Client: What surface does this nanobody cover on its target, the acylphosphatase from Helcococcus?

Consultant: An aromatic stretch near the N-terminus, a helix bearing aromatic and charged side chains, and neighbouring loops. All the structures and binding outcomes here are computed, not measured.

Client: The target sequence is: MSFWDLFKNKKAEEIPVFADSPLKAYECIFEGRVQGVGFRYTVFDYANKLNLQGWVKNLDNGNVEAVIQGPDEKVDHLIKMMDQYSFAKIEKLNKKEIAINEEFEGFEIR

The starting nanobody is: QVQLQESGGGLVQAGGSLRLSCAASGSILVILLGGWYRQAPGKEREFVAGISLFELTYYADSVKGRFTISRDNAKNTVYLQMNSLKPEDTAVYYCAVLAVDAGGGGGGGDGEKEYWGQGTQVTVSS

Folding the sequences together gives this model.
């Protein structure tokens, strides 16, 4: 078992407590220099720190798609942190609210 | 190319402490995951501790409460503070990282590749 496999299947062990905010789900399309720079992993890592649900994947056109589900304040915080990730450059973000998926148990890389 | 250098191993009395360091060098962009495995003579290599970029930490049950993993991103270094050491902690400790190098030569879709150190001996005497 590689060290990487340890993290692919782990849920967050601790989460900070945030103020109450509505549970929301979003589809996000990140455009820019977002592939080949550890972006999916960075989204995965921080989403698990915030105890958010969903997934992130690379698209064939060079963009990154994510479905991010959880308290709205935490989702906004995740997106702000990804915008500050110095090894990537988000040039455009399309964020669209979608239906809650109750089958999510954690956050994964696809 | 990334290379890992472990340090901080050695001989220590039971109940004592050691701090292991794993410094990554070369054309490294970021360490996504860092961690430690160990292997005692005649045993399989086992996971000890891991830390992610944003400080999620993971520990084997046998070391929880005694060992603390940490990282210094400015130095590209992962640390393992080992307290309350026991003779059964005696092993070769291997650093491992999942990292994106500056050359973009990783095999995992996001440019990441797994790197391993050569190991450092920890011996705990009674």

Numbering runs sequentially along each chain, with no antibody scheme. What does Gly108→Tyr in the binder's CDR3 do?

Consultant: It outperforms the start in silico and becomes the working design. Neither residue holds a steady target contact, so the benefit may be indirect. The pose shifts: binder Leu98 meets target Tyr41, and binder Glu112 touches target Gly36 and hydrogen-bonds to the Gly38 backbone. Binder Asp110 loses its salt bridge to target Arg40.

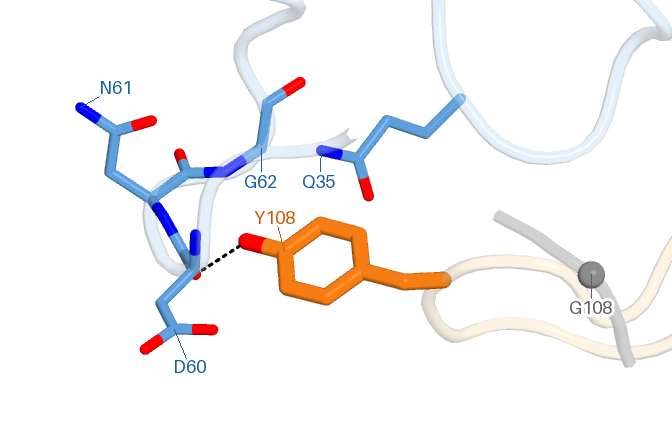
Gly108→Tyr near target Gln35 and Asn61, with the old binder laid onto the new pose, the old residue gray, the new orange and the target blue. The close-ups each come from a single predicted structure, whose polar contacts are dashed; the discussion ignores those that don't recur across predictions.

Client: What about Ser52→Lys/Asp110→Gln?

Consultant: Predicted binding is far weaker, and no reliable pose emerges. In CDR2, Ser52 hydrogen-bonds to target Asp45, while CDR3's Asp110 only grazes target Gly36. Lysine complements the acid's charge but may be too long for serine's place, though either mutation could be responsible.

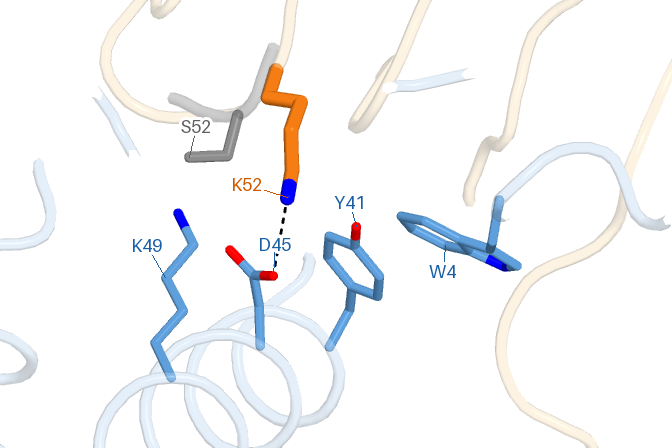
Ser52→Lys with target Trp4, Tyr41, Asp45 and Lys49.

Client: And Tyr58→Thr/Tyr108→Asp?

Consultant: This variant underperforms the working design in silico. CDR2's Tyr58 lies against target Phe7 and Lys10, and the shorter threonine keeps only Phe7. Binder Asp108 gains a backbone hydrogen bond with target Arg40, but binder Glu112 lets go of target Gly36 and Gly38. The losses at either site may outweigh the gains.

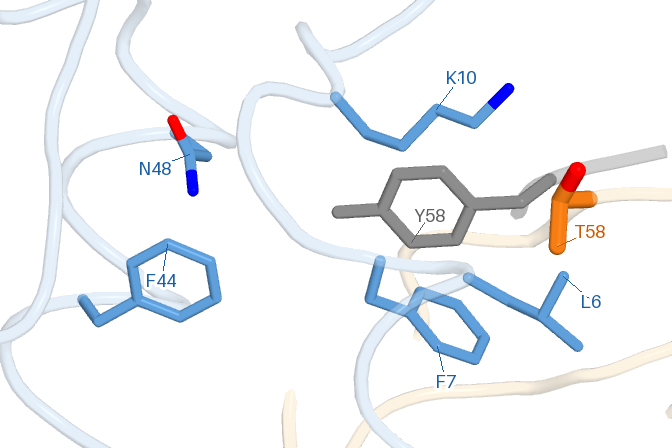
Tyr58→Thr with target Leu6, Phe7 and Lys10.

Client: How does Leu33→Phe/Tyr58→Arg fare?

Consultant: Predicted binding is far stronger, and both mutations carry forward. In CDR1, Phe33 keeps leucine's contacts with target Phe3, Trp4 and Phe7 and adds Tyr41, Phe44 and Asp45, plausibly filling an aromatic pocket better. Binder Arg58 gives up tyrosine's contact with target Lys10 but hydrogen-bonds to Asn9 and the backbones of Leu6 and Phe7. Neither mutation can take the credit alone.

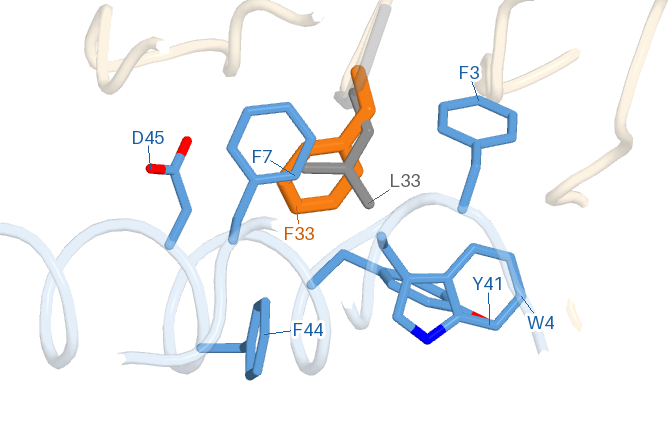
Leu33→Phe with target Phe3, Trp4, Phe7, Tyr41 and Phe44.

Client: What happens with Gly35→Lys/Leu98→Phe?

Consultant: The pair outperforms the working design in silico and joins it. Where CDR1's Gly35 has no steady contact, lysine lies along target Phe3 and Leu6 and hydrogen-bonds to the Phe3 backbone, a role suited to its greasy stem and polar tip. In CDR3, Phe98 touches target Phe3, Trp4 and Tyr41 as leucine does, perhaps more snugly. Either or both could help.

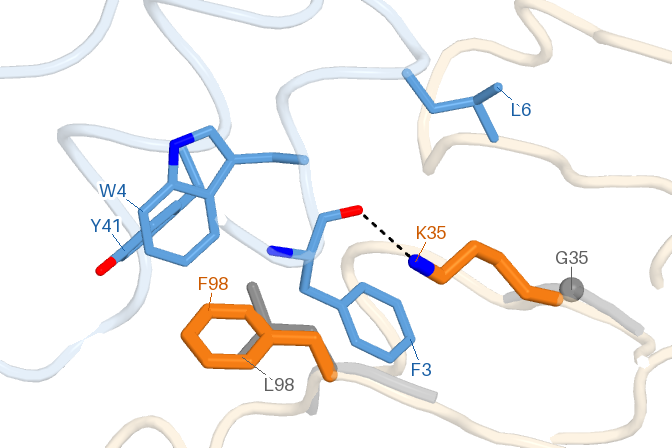
Gly35→Lys/Leu98→Phe with target Phe3, Trp4, Leu6 and Tyr41.

Client: And Phe98→Val/Val100→Tyr, both in CDR3?

Consultant: It underperforms badly in silico, with no dependable pose. Valine may be too short to reach Phe98's aromatic partners on the target, while tyrosine may crowd the spot where binder Val100 meets target Val37.

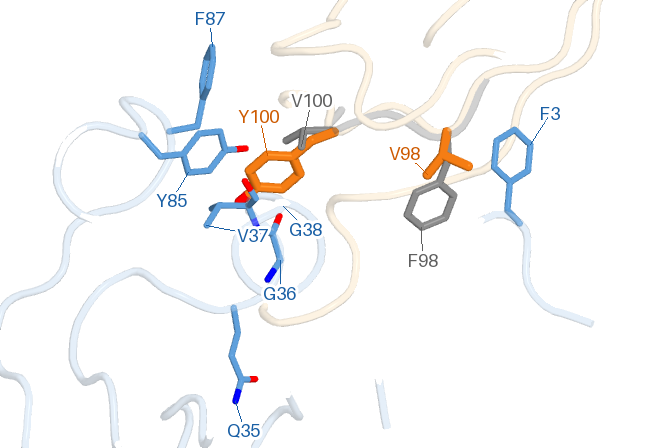
Phe98→Val/Val100→Tyr laid onto the earlier design's pose, with target Phe3, Val37 and Phe87.

Client: What does Tyr108→Leu do?

Consultant: Predicted binding is essentially unchanged, so tyrosine stays. In the working design it now rests against target Arg33, whereas leucine just brushes Gln35. That suggests the ring's contact is dispensable.

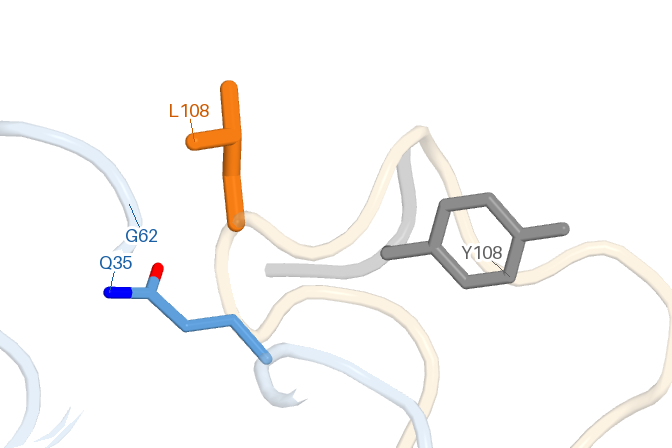
Tyr108→Leu near target Gln35 and Gly62, with the old binder laid onto the new pose.

Client: And Ala96→Val, at the base of CDR3?

Consultant: It comes out level in silico, and alanine is retained. Both side chains touch target Phe3, so the extra bulk seems tolerated without finding a new partner.

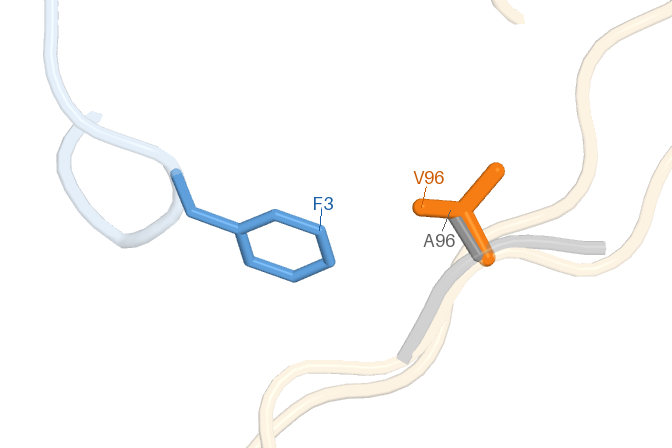
Ala96→Val with target Phe3.

Client: How about Ser52→Asp/Val97→Leu?

Consultant: Much weaker binding is predicted. Serine's hydrogen bond to target Asp45 gives way to two negative charges close together, a likely penalty despite a new salt bridge to target Lys49. The pose shifts, and binder Phe33 loses target Trp4 and Phe44. CDR3 position 97 only skims target Phe3 with either residue, though its mutation may contribute.

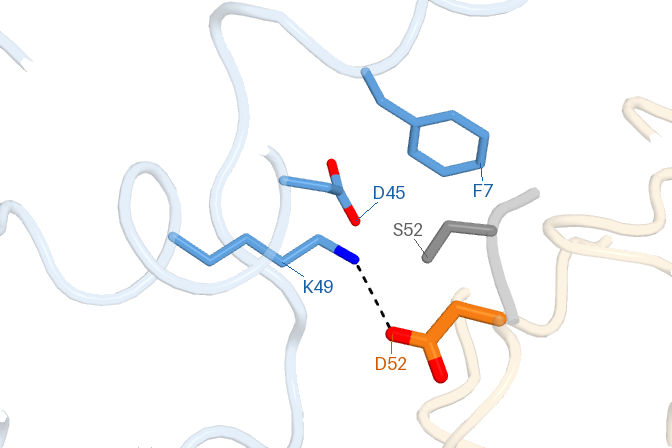
Ser52→Asp with target Phe7, Asp45 and Lys49.

Client: What comes of Phe33→Trp/Glu112→Gln?

Consultant: This variant underperforms by a wide margin in silico. In a shifted pose, binder Trp33 keeps only Tyr41 of the target's aromatic cluster, suggesting the larger ring does not fit. In CDR3, Gln112 loses glutamate's hydrogen bonds to the target's Val37 and Gly38 backbone, whose NH groups may prefer a charged acceptor. The two effects cannot be separated.

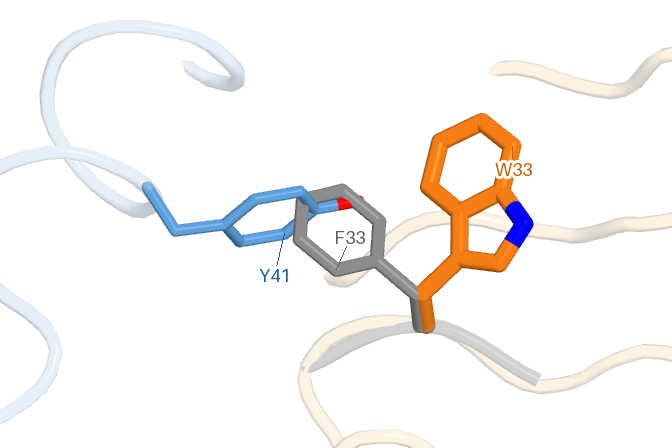
Phe33→Trp near target Tyr41, with the old binder laid onto the new pose.

Client: And Leu56→Tyr in CDR2?

Consultant: Predicted binding is weaker. Leucine nestles against target Phe7, Asn48 and Lys49, and tyrosine trades that for a hydrogen bond to Asn9. Nearby binder Arg58 also loses its hold on target Phe7. The new bond apparently does not repay the lost packing.

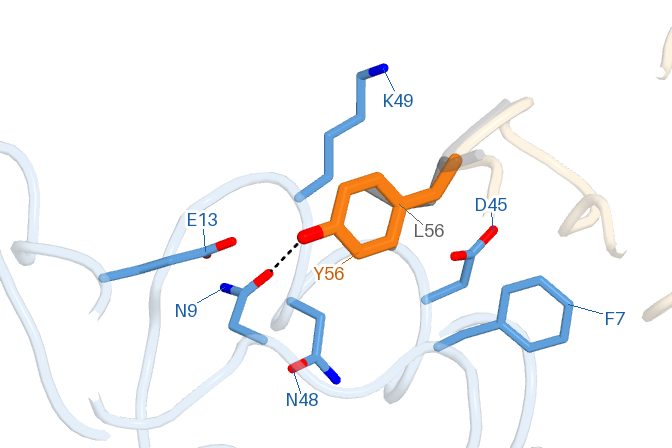
Leu56→Tyr with target Phe7, Asn9, Asn48 and Lys49.

Client: What about Leu32→Tyr in CDR1?

Consultant: It underperforms severely in silico, leaving the binder without a trustworthy placement. Leucine fits against target Gly38 and Tyr41. Packing on glycine means sitting close to the backbone, so there is probably little room for a long, rigid ring.

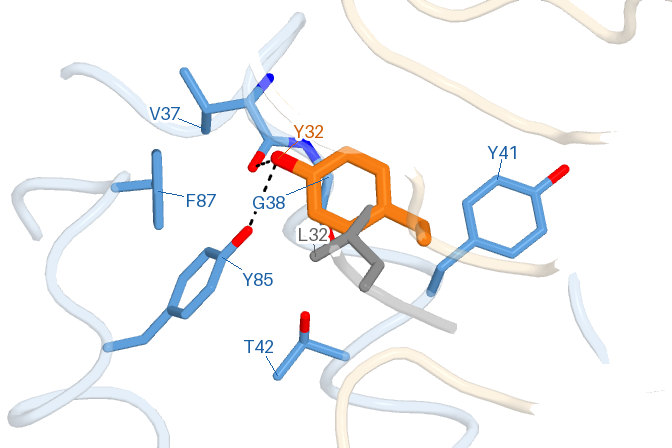
Leu32→Tyr with target Val37, Gly38, Tyr41 and Thr42.

Client: How does Gly50→Ala/Phe98→Gln do?

Consultant: Binding is predicted to be far weaker. In CDR2, alanine settles against target Phe3 and Phe7, where glycine makes only glancing contact. But binder Gln98 keeps only target Trp4, losing Phe3 and Tyr41, and binder Lys35 loses its bond to the Phe3 backbone. A polar amide probably suits this aromatic patch poorly, although alanine may share the blame.

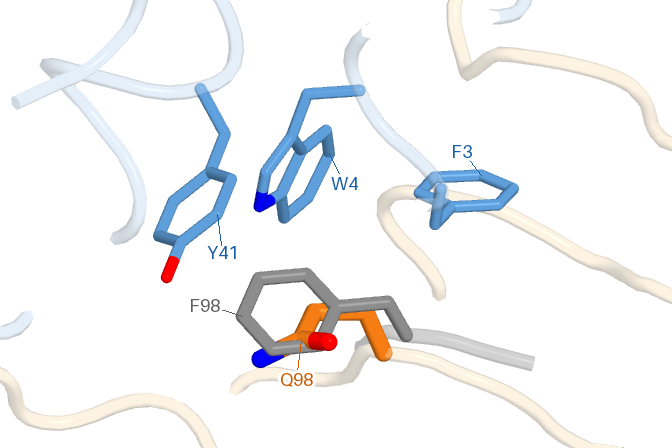
Phe98→Gln with target Phe3, Trp4 and Tyr41.

Client: And Gly50→Leu/Tyr108→Phe?

Consultant: In silico, it underperforms the working design. Leucine adds packing against target Phe3, Leu6 and Phe7, yet binder Lys35 again loses its hydrogen bond, hinting that a side chain at position 50 displaces its neighbours. Binder Phe108 also loses target Arg33, though the neutral result with Leu108 suggests that matters less.

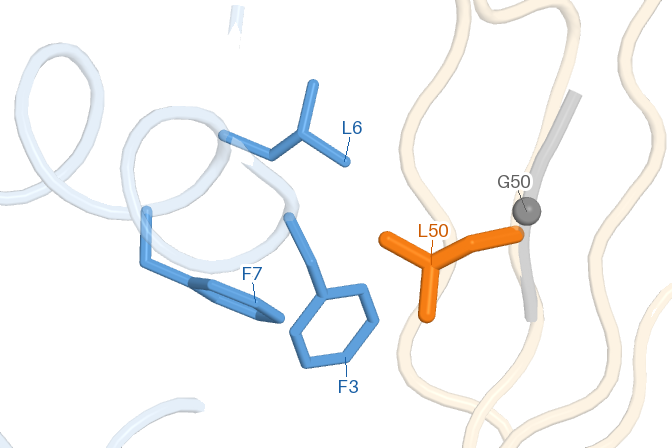
Gly50→Leu with target Phe3, Leu6 and Phe7.

Client: What about Leu56→Arg/Arg58→Tyr?

Consultant: Predicted binding is much weaker. Binder Arg56 forms a salt bridge with target Asp45 but lacks leucine's Phe7 contact. Restoring binder Tyr58 removes the hydrogen bonds to target Leu6, Phe7 and Asn9. The pose moves, and binder Phe33 loses target Phe3, Trp4 and Phe7. A new charge pair seems poor compensation for that N-terminal grip.

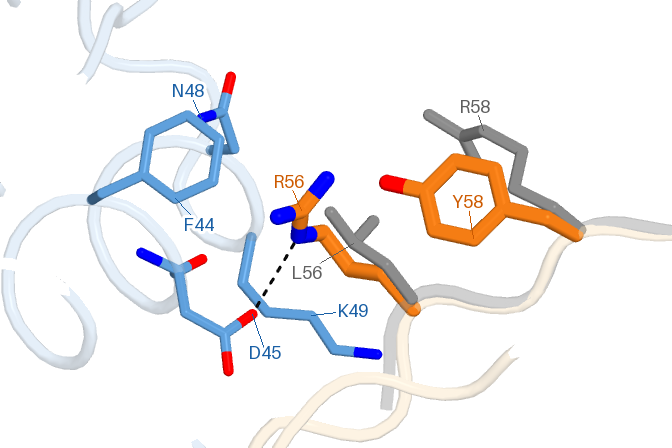
Leu56→Arg/Arg58→Tyr near target Asp45, Asn48 and Lys49, with the old binder laid onto the new pose.

Client: And Phe54→Tyr in CDR2?

Consultant: It makes no appreciable difference to predicted binding, so phenylalanine remains. Either ring lies against target Thr42, Asp45, Tyr46 and Met82, and the backbone hydrogen bonds to Asp45 and Lys49 persist. The hydroxyl appears to fit without adding anything.

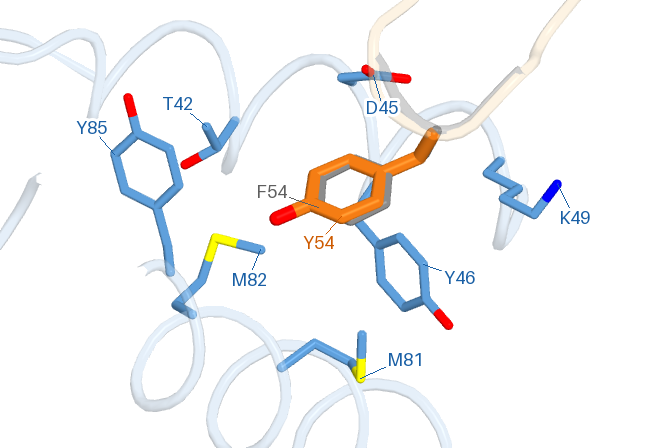
Phe54→Tyr with target Thr42, Asp45, Tyr46, Lys49 and Met82.

Client: Which design comes out best overall?

Consultant: The one carrying Leu33→Phe/Gly35→Lys/Tyr58→Arg/Leu98→Phe/Gly108→Tyr. It far outperforms the start in silico, and its interface is modelled with confidence. Its sequence is: QVQLQESGGGLVQAGGSLRLSCAASGSILVILFGKWYRQAPGKEREFVAGISLFELTRYADSVKGRFTISRDNAKNTVYLQMNSLKPEDTAVYYCAVFAVDAGGGGGYGDGEKEYWGQGTQVTVSS

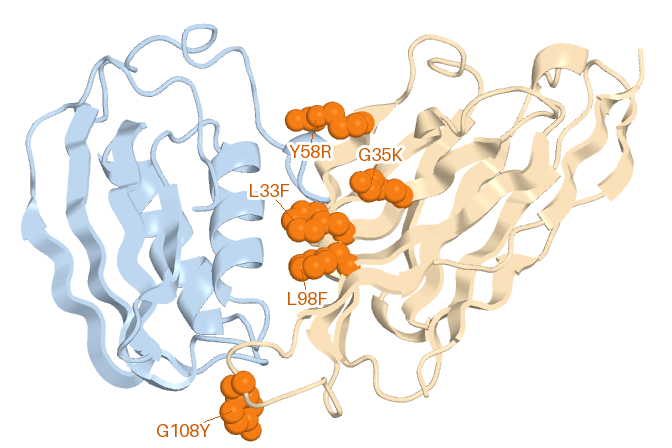
The whole final complex, with the target pale blue, the binder pale orange and side chains that differ from the start as orange spheres.

Client: So what does this target want from a binder?

Consultant: The predictions favor hydrophobic packing against target Phe3, Trp4, Phe7, Tyr41 and Phe44, supplied here by binder Phe33 and Phe98. Around that core, they favor side chains that hydrogen-bond to the target's backbone: binder Lys35 and Arg58 along the N-terminal stretch, and Glu112 at the target's Val37 and Gly38. Those residues are only ever changed in pairs of mutations, so their individual worth is inferred.

Along the target's Asp45 helix, the favored binder has leucines at 32 and 56, a small neutral hydrogen-bonding residue at 52, and phenylalanine or tyrosine at 54. Position 96 accepts alanine or valine, and 108 accepts tyrosine or leucine.

The predictions argue most directly against tyrosine at binder positions 32 and 56. Paired mutations also caution against a charge at 52, tryptophan at 33, a small or polar residue at 98, and replacing glycine at 50. A new salt bridge is not favored when it comes at the cost of the aromatic core.